User: The target is Thaumatin-like protein 1 from Lamiales.

Target sequence: MRREWRNPPATLAEFTLNGDQGLDFYDVSLVDGYNLPMLIIPKGGTRGGPGGCSSTGCLVDLNGACPRELAVARGNGSRESVACKSACEAFGDPVYCCSEAYNTPNTCSPSVYSLFFKHACPRSYSYAYDDKTSTFTCASADYIIIFCPLPYTSKFCLEDISQGMKS

Starting binder: MKVKNFDGLKLEIEFYSDPGNPLVKVRVKRGNKTRTFYIILPPPSKKLLKKLFRLAIIRVRFSGKKLYAPLRFYLK

In silico complex, binder last:
């Protein structure tokens, strides 16, 4: 059993190494919501095609713009959001989860909520079938992952960094 | 250096303790193949680092094997 695994909402960096035709596939995914910005930079790989080995990420502070019905409050009386749920997590409806009757690319379409995520982070998965604009490939790369990259640092990153600088 | 095993994946984890820019180097191995992740963290507190690592942020599949452990398990 996984211990201390934290379920959504969480911004995910996902990697399939040495997959189909020896290519790596990588993405940043918001399908399980958002909590912090991140950047993925391939290192030393070989392009398998046009646009191969490109950097990707989600660099916007989505917590500041999160729709209220998706927002996770700080919990200290503040109205500040510390995470932004996916619509699937917030509502449990198959149309947002791409499940049941909506379990194919032809039956599950972007929603007003997934479009919020997609407009903020166009290179990230916003829903289950967002592959065309969200998955990147590279051959035989190593990877740099930068959490809370400046200047795109979310309020979550800035406040926690400041509070943690004790001697 | 820490070594962890997850269903045929071997992880070798090294911390580079830079107070300004902590770097975690993770080698993910399967058989004779190795891939390296250079994880750059915000300037620092150890409390913030622990908080960030409780989150399910990095998911790796290496030739069909999935790794779902939060990054925190790699740093302890």
């Amino acid at each position: 059993m996984r211990r201390e695994w934290r379920n959504p909402p969480a911004t995910l960096a996902e990697f399939t190494l040495n997959g189909d035709q020896g290519l790596d596939f990588y993405d940043v995914s918001l399908v399980d919501g958002y909590n912090l910005p991140m950047l993925i930079i391939p290192k030393g790989g070989t392009r398998g095609g046009p646009g191969g080995c490109s950097s990707t990420g989600c660099l916007v502070d989505l917590n500041g713009a999160c729709p209220r019905e998706l927002a996770v409050a700080r919990g200290n009386g503040s109205r500040e959001s510390v995470a932004c749920k996916s619509a699937c997590e917030a509502f449990g409806d198959p149309v947002y989860c791409c499940s049941e009757a909506y379990n194919t690319p032809n039956t599950c379409s972007p929603s007003v909520y997934s479009l919020f995520f997609k407009h903020a982070c166009p290179r990230s998965y916003s829903y289950a079938y967002d592959d065309k604009t969200s998955t990147f490939t590279c051959a035989s790369a190593d990877y740099i992952i930068i959490f809370c990259p400046l200047p795109y640092t979310s309020k979550f990153c800035l406040e926690d960094i400041s509070q943690g600088m004790k001697s | 250096m820490k070594v962890k095993n997850f269903d045929g994946l071997k992880l070798e984890i090294e911390f580079y303790s830079d107070p300004g820019n902590p770097l975690v180097k993770v080698r993910v191995k399967r058989g004779n193949k190795t891939r390296t992740f250079y994880i750059i963290l915000p300037p620092p507190s150890k409390k913030l680092l622990k908080k960030l690592f409780r989150l399910a942020i990095i998911r790796v599949r290496f030739s069909g094997k999935k790794l779902y452990a939060p990054l925190r398990f790699y740093l302890k």

All structures and effects here come from computational prediction, with no binding measured.

Take L48V/R72Q. The binder's L48 rests against target D160, and its R72 grazes target E4. Is this variant predicted to bind more strongly than the starting sequence?

Model: No, about equally, so neither mutation is kept. V48 leans on target I161 instead, Q72 has no lasting partner, and binder L55 leaves target R6. These contacts may simply contribute little.

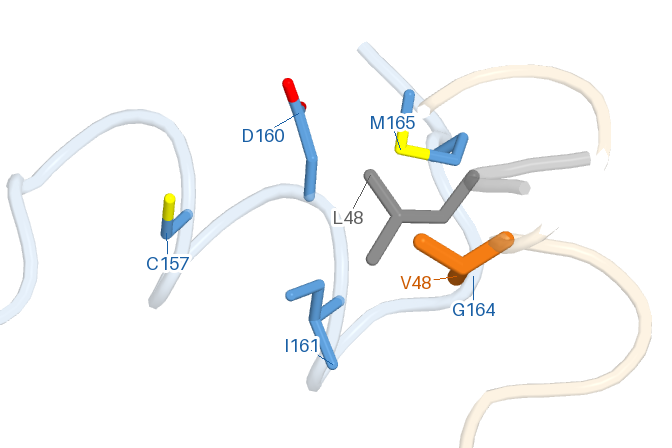
L48V near target D160 and I161, with the old side chain gray, the new one orange and target residues blue. In every panel, a dashed line is a polar contact in that particular model; the discussion ignores those that don't recur across predictions.

User: Binder A56 has no lasting contact, and A69 brushes target W5. What does A56V/A69L do to predicted affinity?

Model: It leaves it about the same, and the parent sequence stays. V56 reaches target F147, while L69 finds no partner. Binder F37, Y38 and L55 lose their packing against target I145, K43 and R6 respectively, which may offset the new hydrophobic contact.

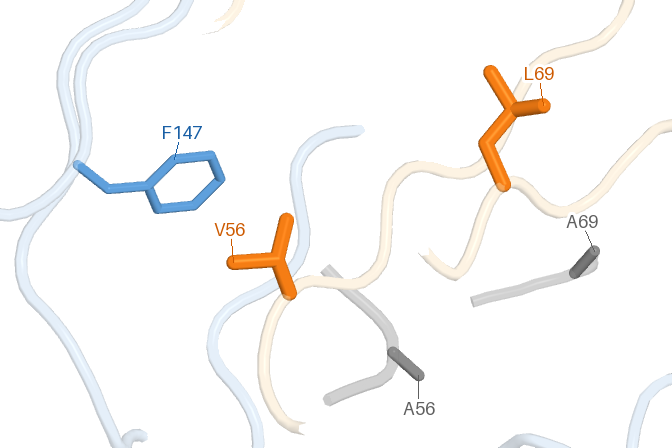
A56V/A69L with target F147, the old binder laid onto the new pose.

User: Binder K47 makes no regular contact, and Y68 lies against target W5. Is K47A/Y68F likely to make the binder stickier?

Model: No, likely unchanged, so it is set aside. A47 only skims target D160 and Q163, F68 leaves W5, and binder L55 again leaves target R6. That stretch near the target's N-terminus seems to provide little grip.

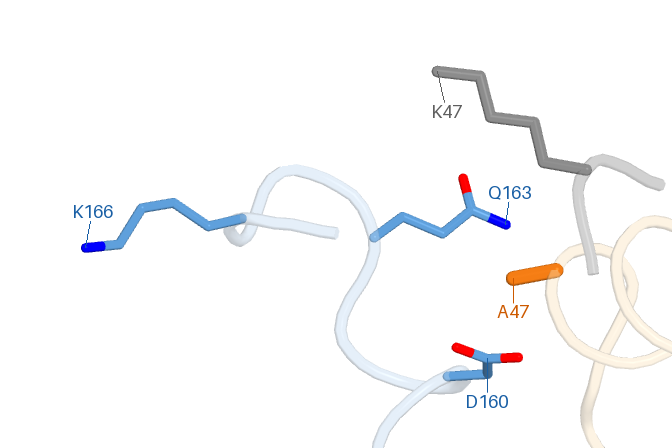
K47A near target D160, Q163 and K166.

User: Binder R35 packs against target L17 and S140, forms a salt bridge with D24 and hydrogen-bonds to the A141 backbone. Binder R61 pairs its backbone with target F15 and L17 and rests on T16. Is R35Y/R61N a stronger binder in the prediction?

Model: No, weaker, and it is dropped. N61 preserves the contacts of R61, but Y35 retains only L17. Tyrosine cannot supply the positive charge that complements target D24, so position 35 is the likelier cause, although the mutations are not separated.

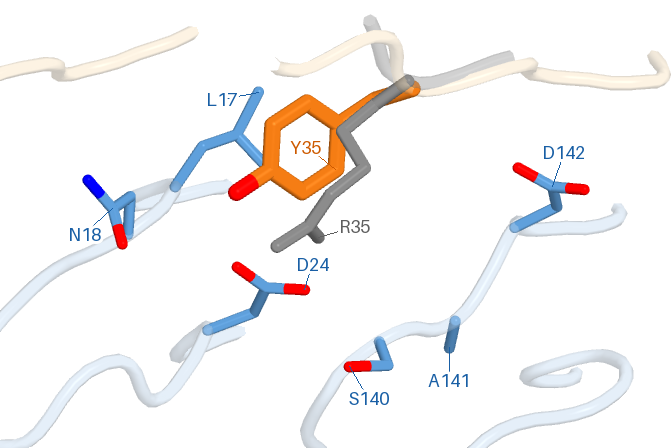
R35Y among target L17, D24, S140 and A141.

User: Binder L48 sits against target D160, and F62 against target L17 and N18. How does L48M/F62Y affect computed affinity?

Model: Hardly at all, so the parent sequence stands. M48 moves onto target F156 and C157, while Y62 keeps L17 but leaves N18. Elsewhere, gains and losses may balance: binder I39 replaces F37 against target I145, and binder I57 loses its backbone bond to target A13.

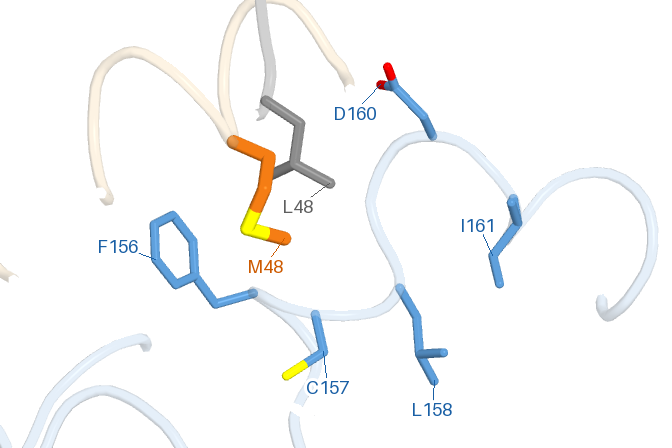
L48M near target F156, C157 and D160.

User: Binder K33 just reaches target N18, and L52 just reaches target L36. Would K33E/L52D be expected to make the binder stickier?

Model: Yes, likely stickier, and it becomes the parent sequence. E33 hydrogen-bonds to N18, whose amide suits a carboxylate partner, while D52 has no stable contact. The binder also repositions: its P42 meets target F147, S45 hydrogen-bonds to target E159, and F53 forms a backbone hydrogen bond with target N35, though some strand packing is lost. The gain could come from either mutation, directly or through this new fit.

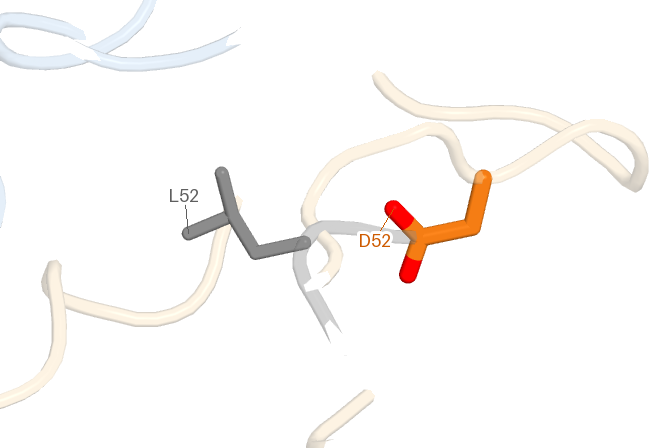
L52D, with the old binder laid onto the new pose and no target residue close enough to draw.

User: Binder E33 now bonds to target N18, and L41 only grazes target F147. Is E33D/L41I predicted to be stronger than the parent sequence?

Model: No, weaker, so it is not kept. D33 scarcely reaches N18, plausibly because aspartate is a carbon shorter. I41 does pack against F147, but the binder moves, losing the bonds from S45 to target E159 and from F53 to target N35. Binder R59 also ends up near the like charge of target R6. Either mutation could be responsible.

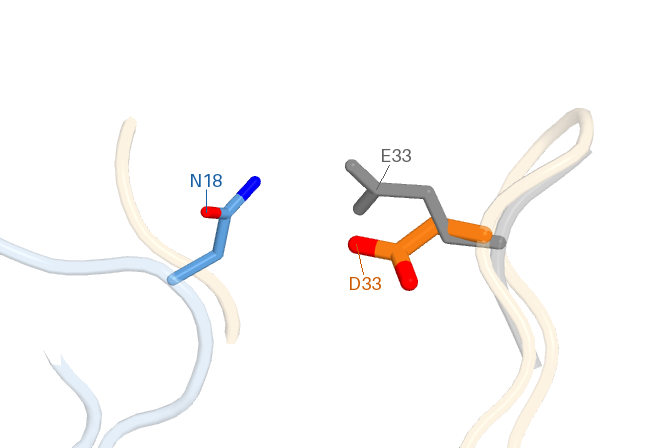
E33D beside target N18.

User: Binder R35 still engages target L17, D24, S140 and A141, while L49 has no consistent partner. What does R35L/L49R do to modelled affinity?

Model: It reduces it sharply, and the variant is discarded. L35 keeps only L17, and R49 finds nothing to hold. The binder settles differently, again giving up its bonds to target E159 and N35. Both tyrosine and leucine at 35 forfeit the salt bridge and hydrogen bond, which suggests that arginine matters, though each comes with another mutation.

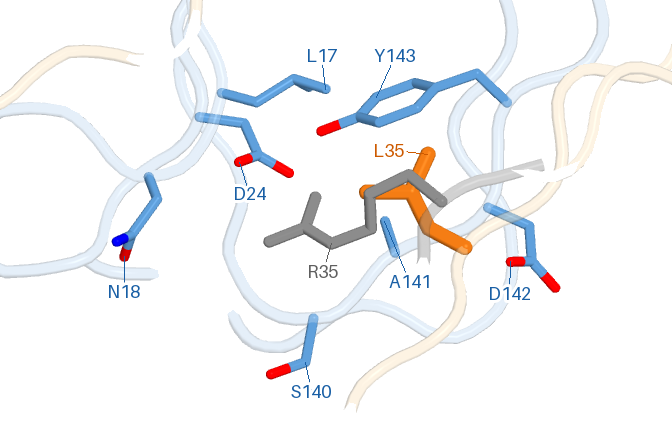
R35L among target L17, D24, S140 and A141.

User: Binder P44 packs against target I161 and bonds to it backbone to backbone, and S45 hydrogen-bonds to target E159. Is P44Q/S45A likely to be stickier?

Model: No, likely about the same, and the parent sequence remains. Q44 still lies against I161 without the backbone bond, and A45 has no hydroxyl to offer E159. As the binder shifts, its F53 leaves target N35, V72 and V82, while I40 regains target I144. The contacts do not make clear why these losses cost so little.

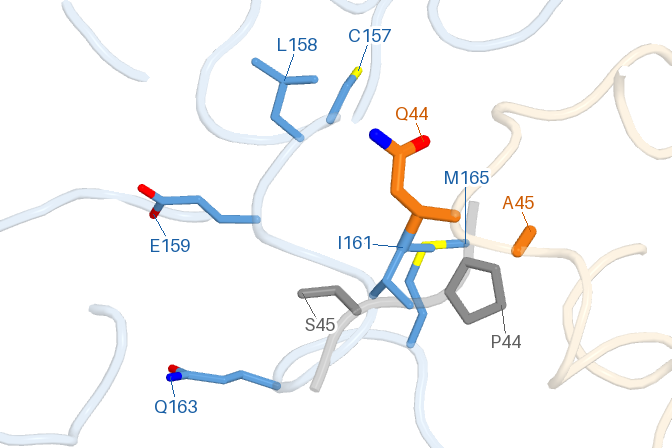
P44Q/S45A near target E159 and I161.

User: Binder G20 has no sustained contact, and L41 is at the edge of target F147. Does G20H/L41Y come out as a stronger predicted binder?

Model: No, weaker, so it is left behind. H20 gains no partner. Y41 packs against F147, but the binder is displaced and its R54 comes off target F156. As with isoleucine, closer contact at 41 accompanies a weaker prediction, perhaps because it disturbs neighboring loop contacts. Replacing a flexible loop glycine could also contribute.

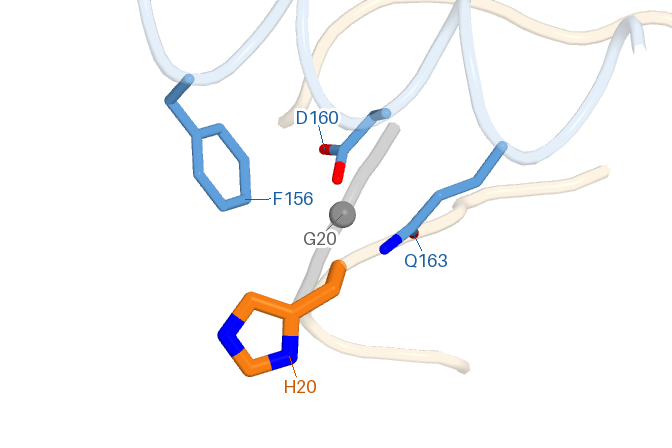
G20H with target F156, D160 and Q163.

User: Binder L55 now rests on target P8 and makes a backbone hydrogen bond with target N35. What does L55V do to predicted affinity?

Model: It raises it greatly, and L55V joins the parent sequence. V55 keeps the N35 bond and gives up P8, so added contact at this position is not the explanation. Valine is smaller and β-branched, and generally favors strands. It may steady this binder strand or let it seat with less crowding.

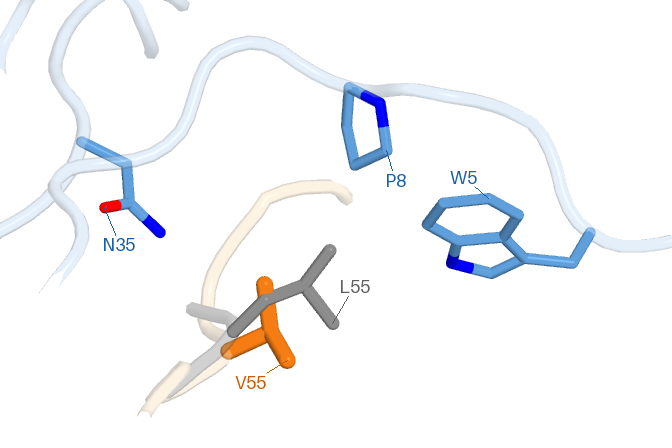
L55V near target W5, P8 and N35.

User: Binder R54 lies against target F156 and hydrogen-bonds to its backbone. Binder R61 pairs with target F15 and L17, and both packs against and hydrogen-bonds to T16. Is R54K/R61K likely to make the binder stickier?

Model: No, likely far less sticky, so both arginines stay. K54 keeps the packing but loses the hydrogen bond, and K61 keeps the backbone pairing but loses T16 altogether. Charge is conserved, which points to arginine's broad, hydrogen-bonding guanidinium group, though the loss cannot be assigned to one position.

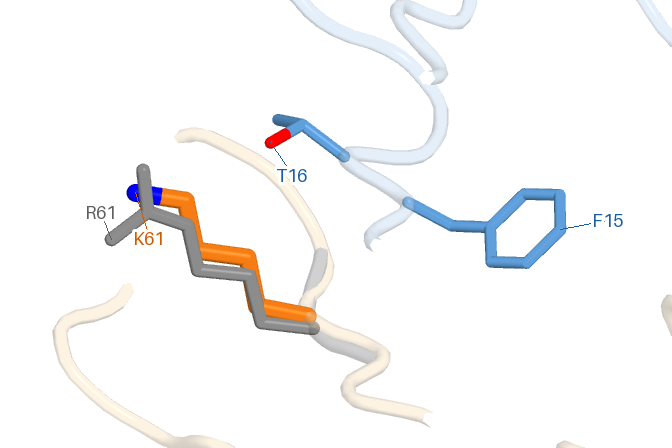
R61K beside target F15 and T16.

User: Binder I57 packs against target A10 and L12 and pairs its backbone with A13. Is I57K computed to bind more strongly than the parent sequence?

Model: No, far more weakly, and I57 is retained. K57 keeps those contacts and even adds a salt bridge to target D32, so the contacts alone do not explain the drop. Lysine may pay a price for shedding water beside a nonpolar patch, and it supports a strand less well than isoleucine.

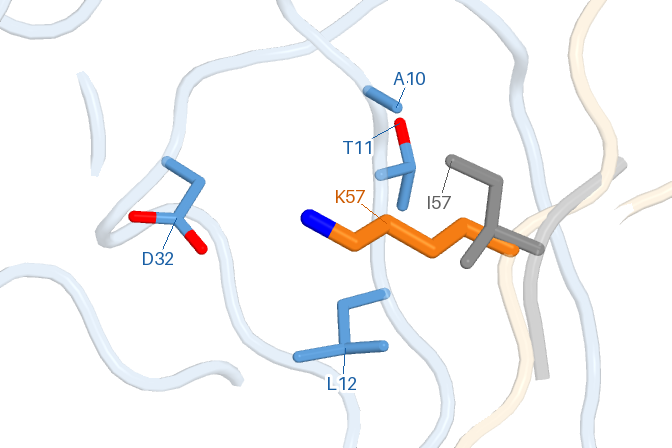
I57K among target A10, L12 and D32.

User: Binder L48 no longer has a regular partner, while R54 holds target F156 by packing and a hydrogen bond. Where does L48K/R54I take predicted affinity?

Model: Down, so it is not adopted. K48 makes no lasting contact, and I54 packs against F156 but has no side-chain donor for its backbone. The binder moves, and its F53 loses target P9, N35 and A83. Both lysine and isoleucine at 54 lose the hydrogen bond, suggesting it helps anchor this loop, though neither appears alone.

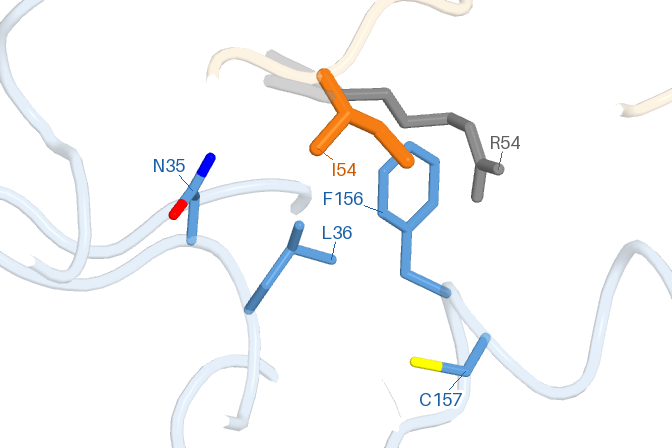
R54I near target N35, L36 and F156.

User: In the current parent sequence, binder S45 only brushes target L158. Is S45A on its own likely to be stickier?

Model: No, likely much less sticky, and serine stays. A45 packs against target I161 and forms a backbone bond with it, while in the rearranged complex binder R59 gains a salt bridge to target D32. These gains do not account for the decline. Serine may help shape the loop, but any such role depends on context: S45A makes little difference alongside P44Q, before L55V is present.

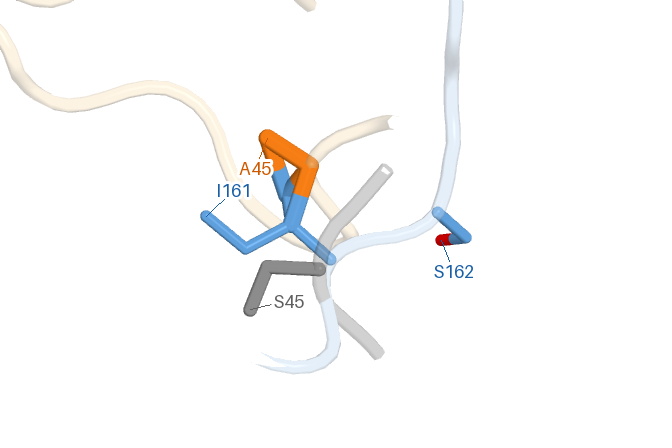
S45A near target I161 and S162, the old binder laid onto the new pose.

User: Which design is best overall, and what does this target want from a binder?

Model: The best is K33E/L52D/L55V, predicted to bind far better than the start, with a confidently modelled interface.

Final binder: MKVKNFDGLKLEIEFYSDPGNPLVKVRVKRGNETRTFYIILPPPSKKLLKKDFRVAIIRVRFSGKKLYAPLRFYLK

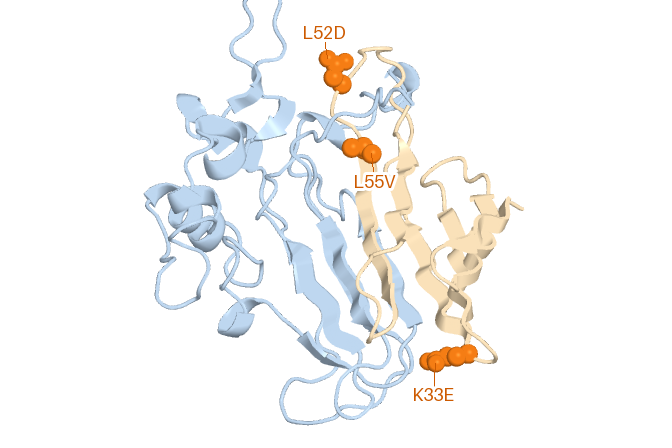
The whole final complex, with the target pale blue, the binder pale orange and side chains that differ from the start as orange spheres.

The predictions favor two binder strands that pair backbone to backbone with the target: T36, Y38 and I40 with target Y143, I145 and F147, and I57, R59 and R61 with target A13, F15 and L17. Hydrophobic binder residues F37, I39, I58, V60 and F62 cover the patch formed by target F15, L17, Y143, I145 and F147, while binder F53 nestles among target P8, P9, V72, V82 and A83.

The clearest preferences, each from a single mutation, are valine over leucine at binder position 55, isoleucine over lysine at 57 and, in the final context, serine over alanine at 45. Paired mutations suggest arginine at 35 for target D24 and A141, at 54 for the target F156 backbone and, less certainly, at 61 for target T16. They also favor glutamate at 33 to reach target N18, carried together with aspartate at 52.

The predictions argue against replacing those arginines, even with lysine, putting a positive charge at 57, or pressing position 41 harder onto target F147. An added contact or salt bridge does not by itself mean stronger predicted binding.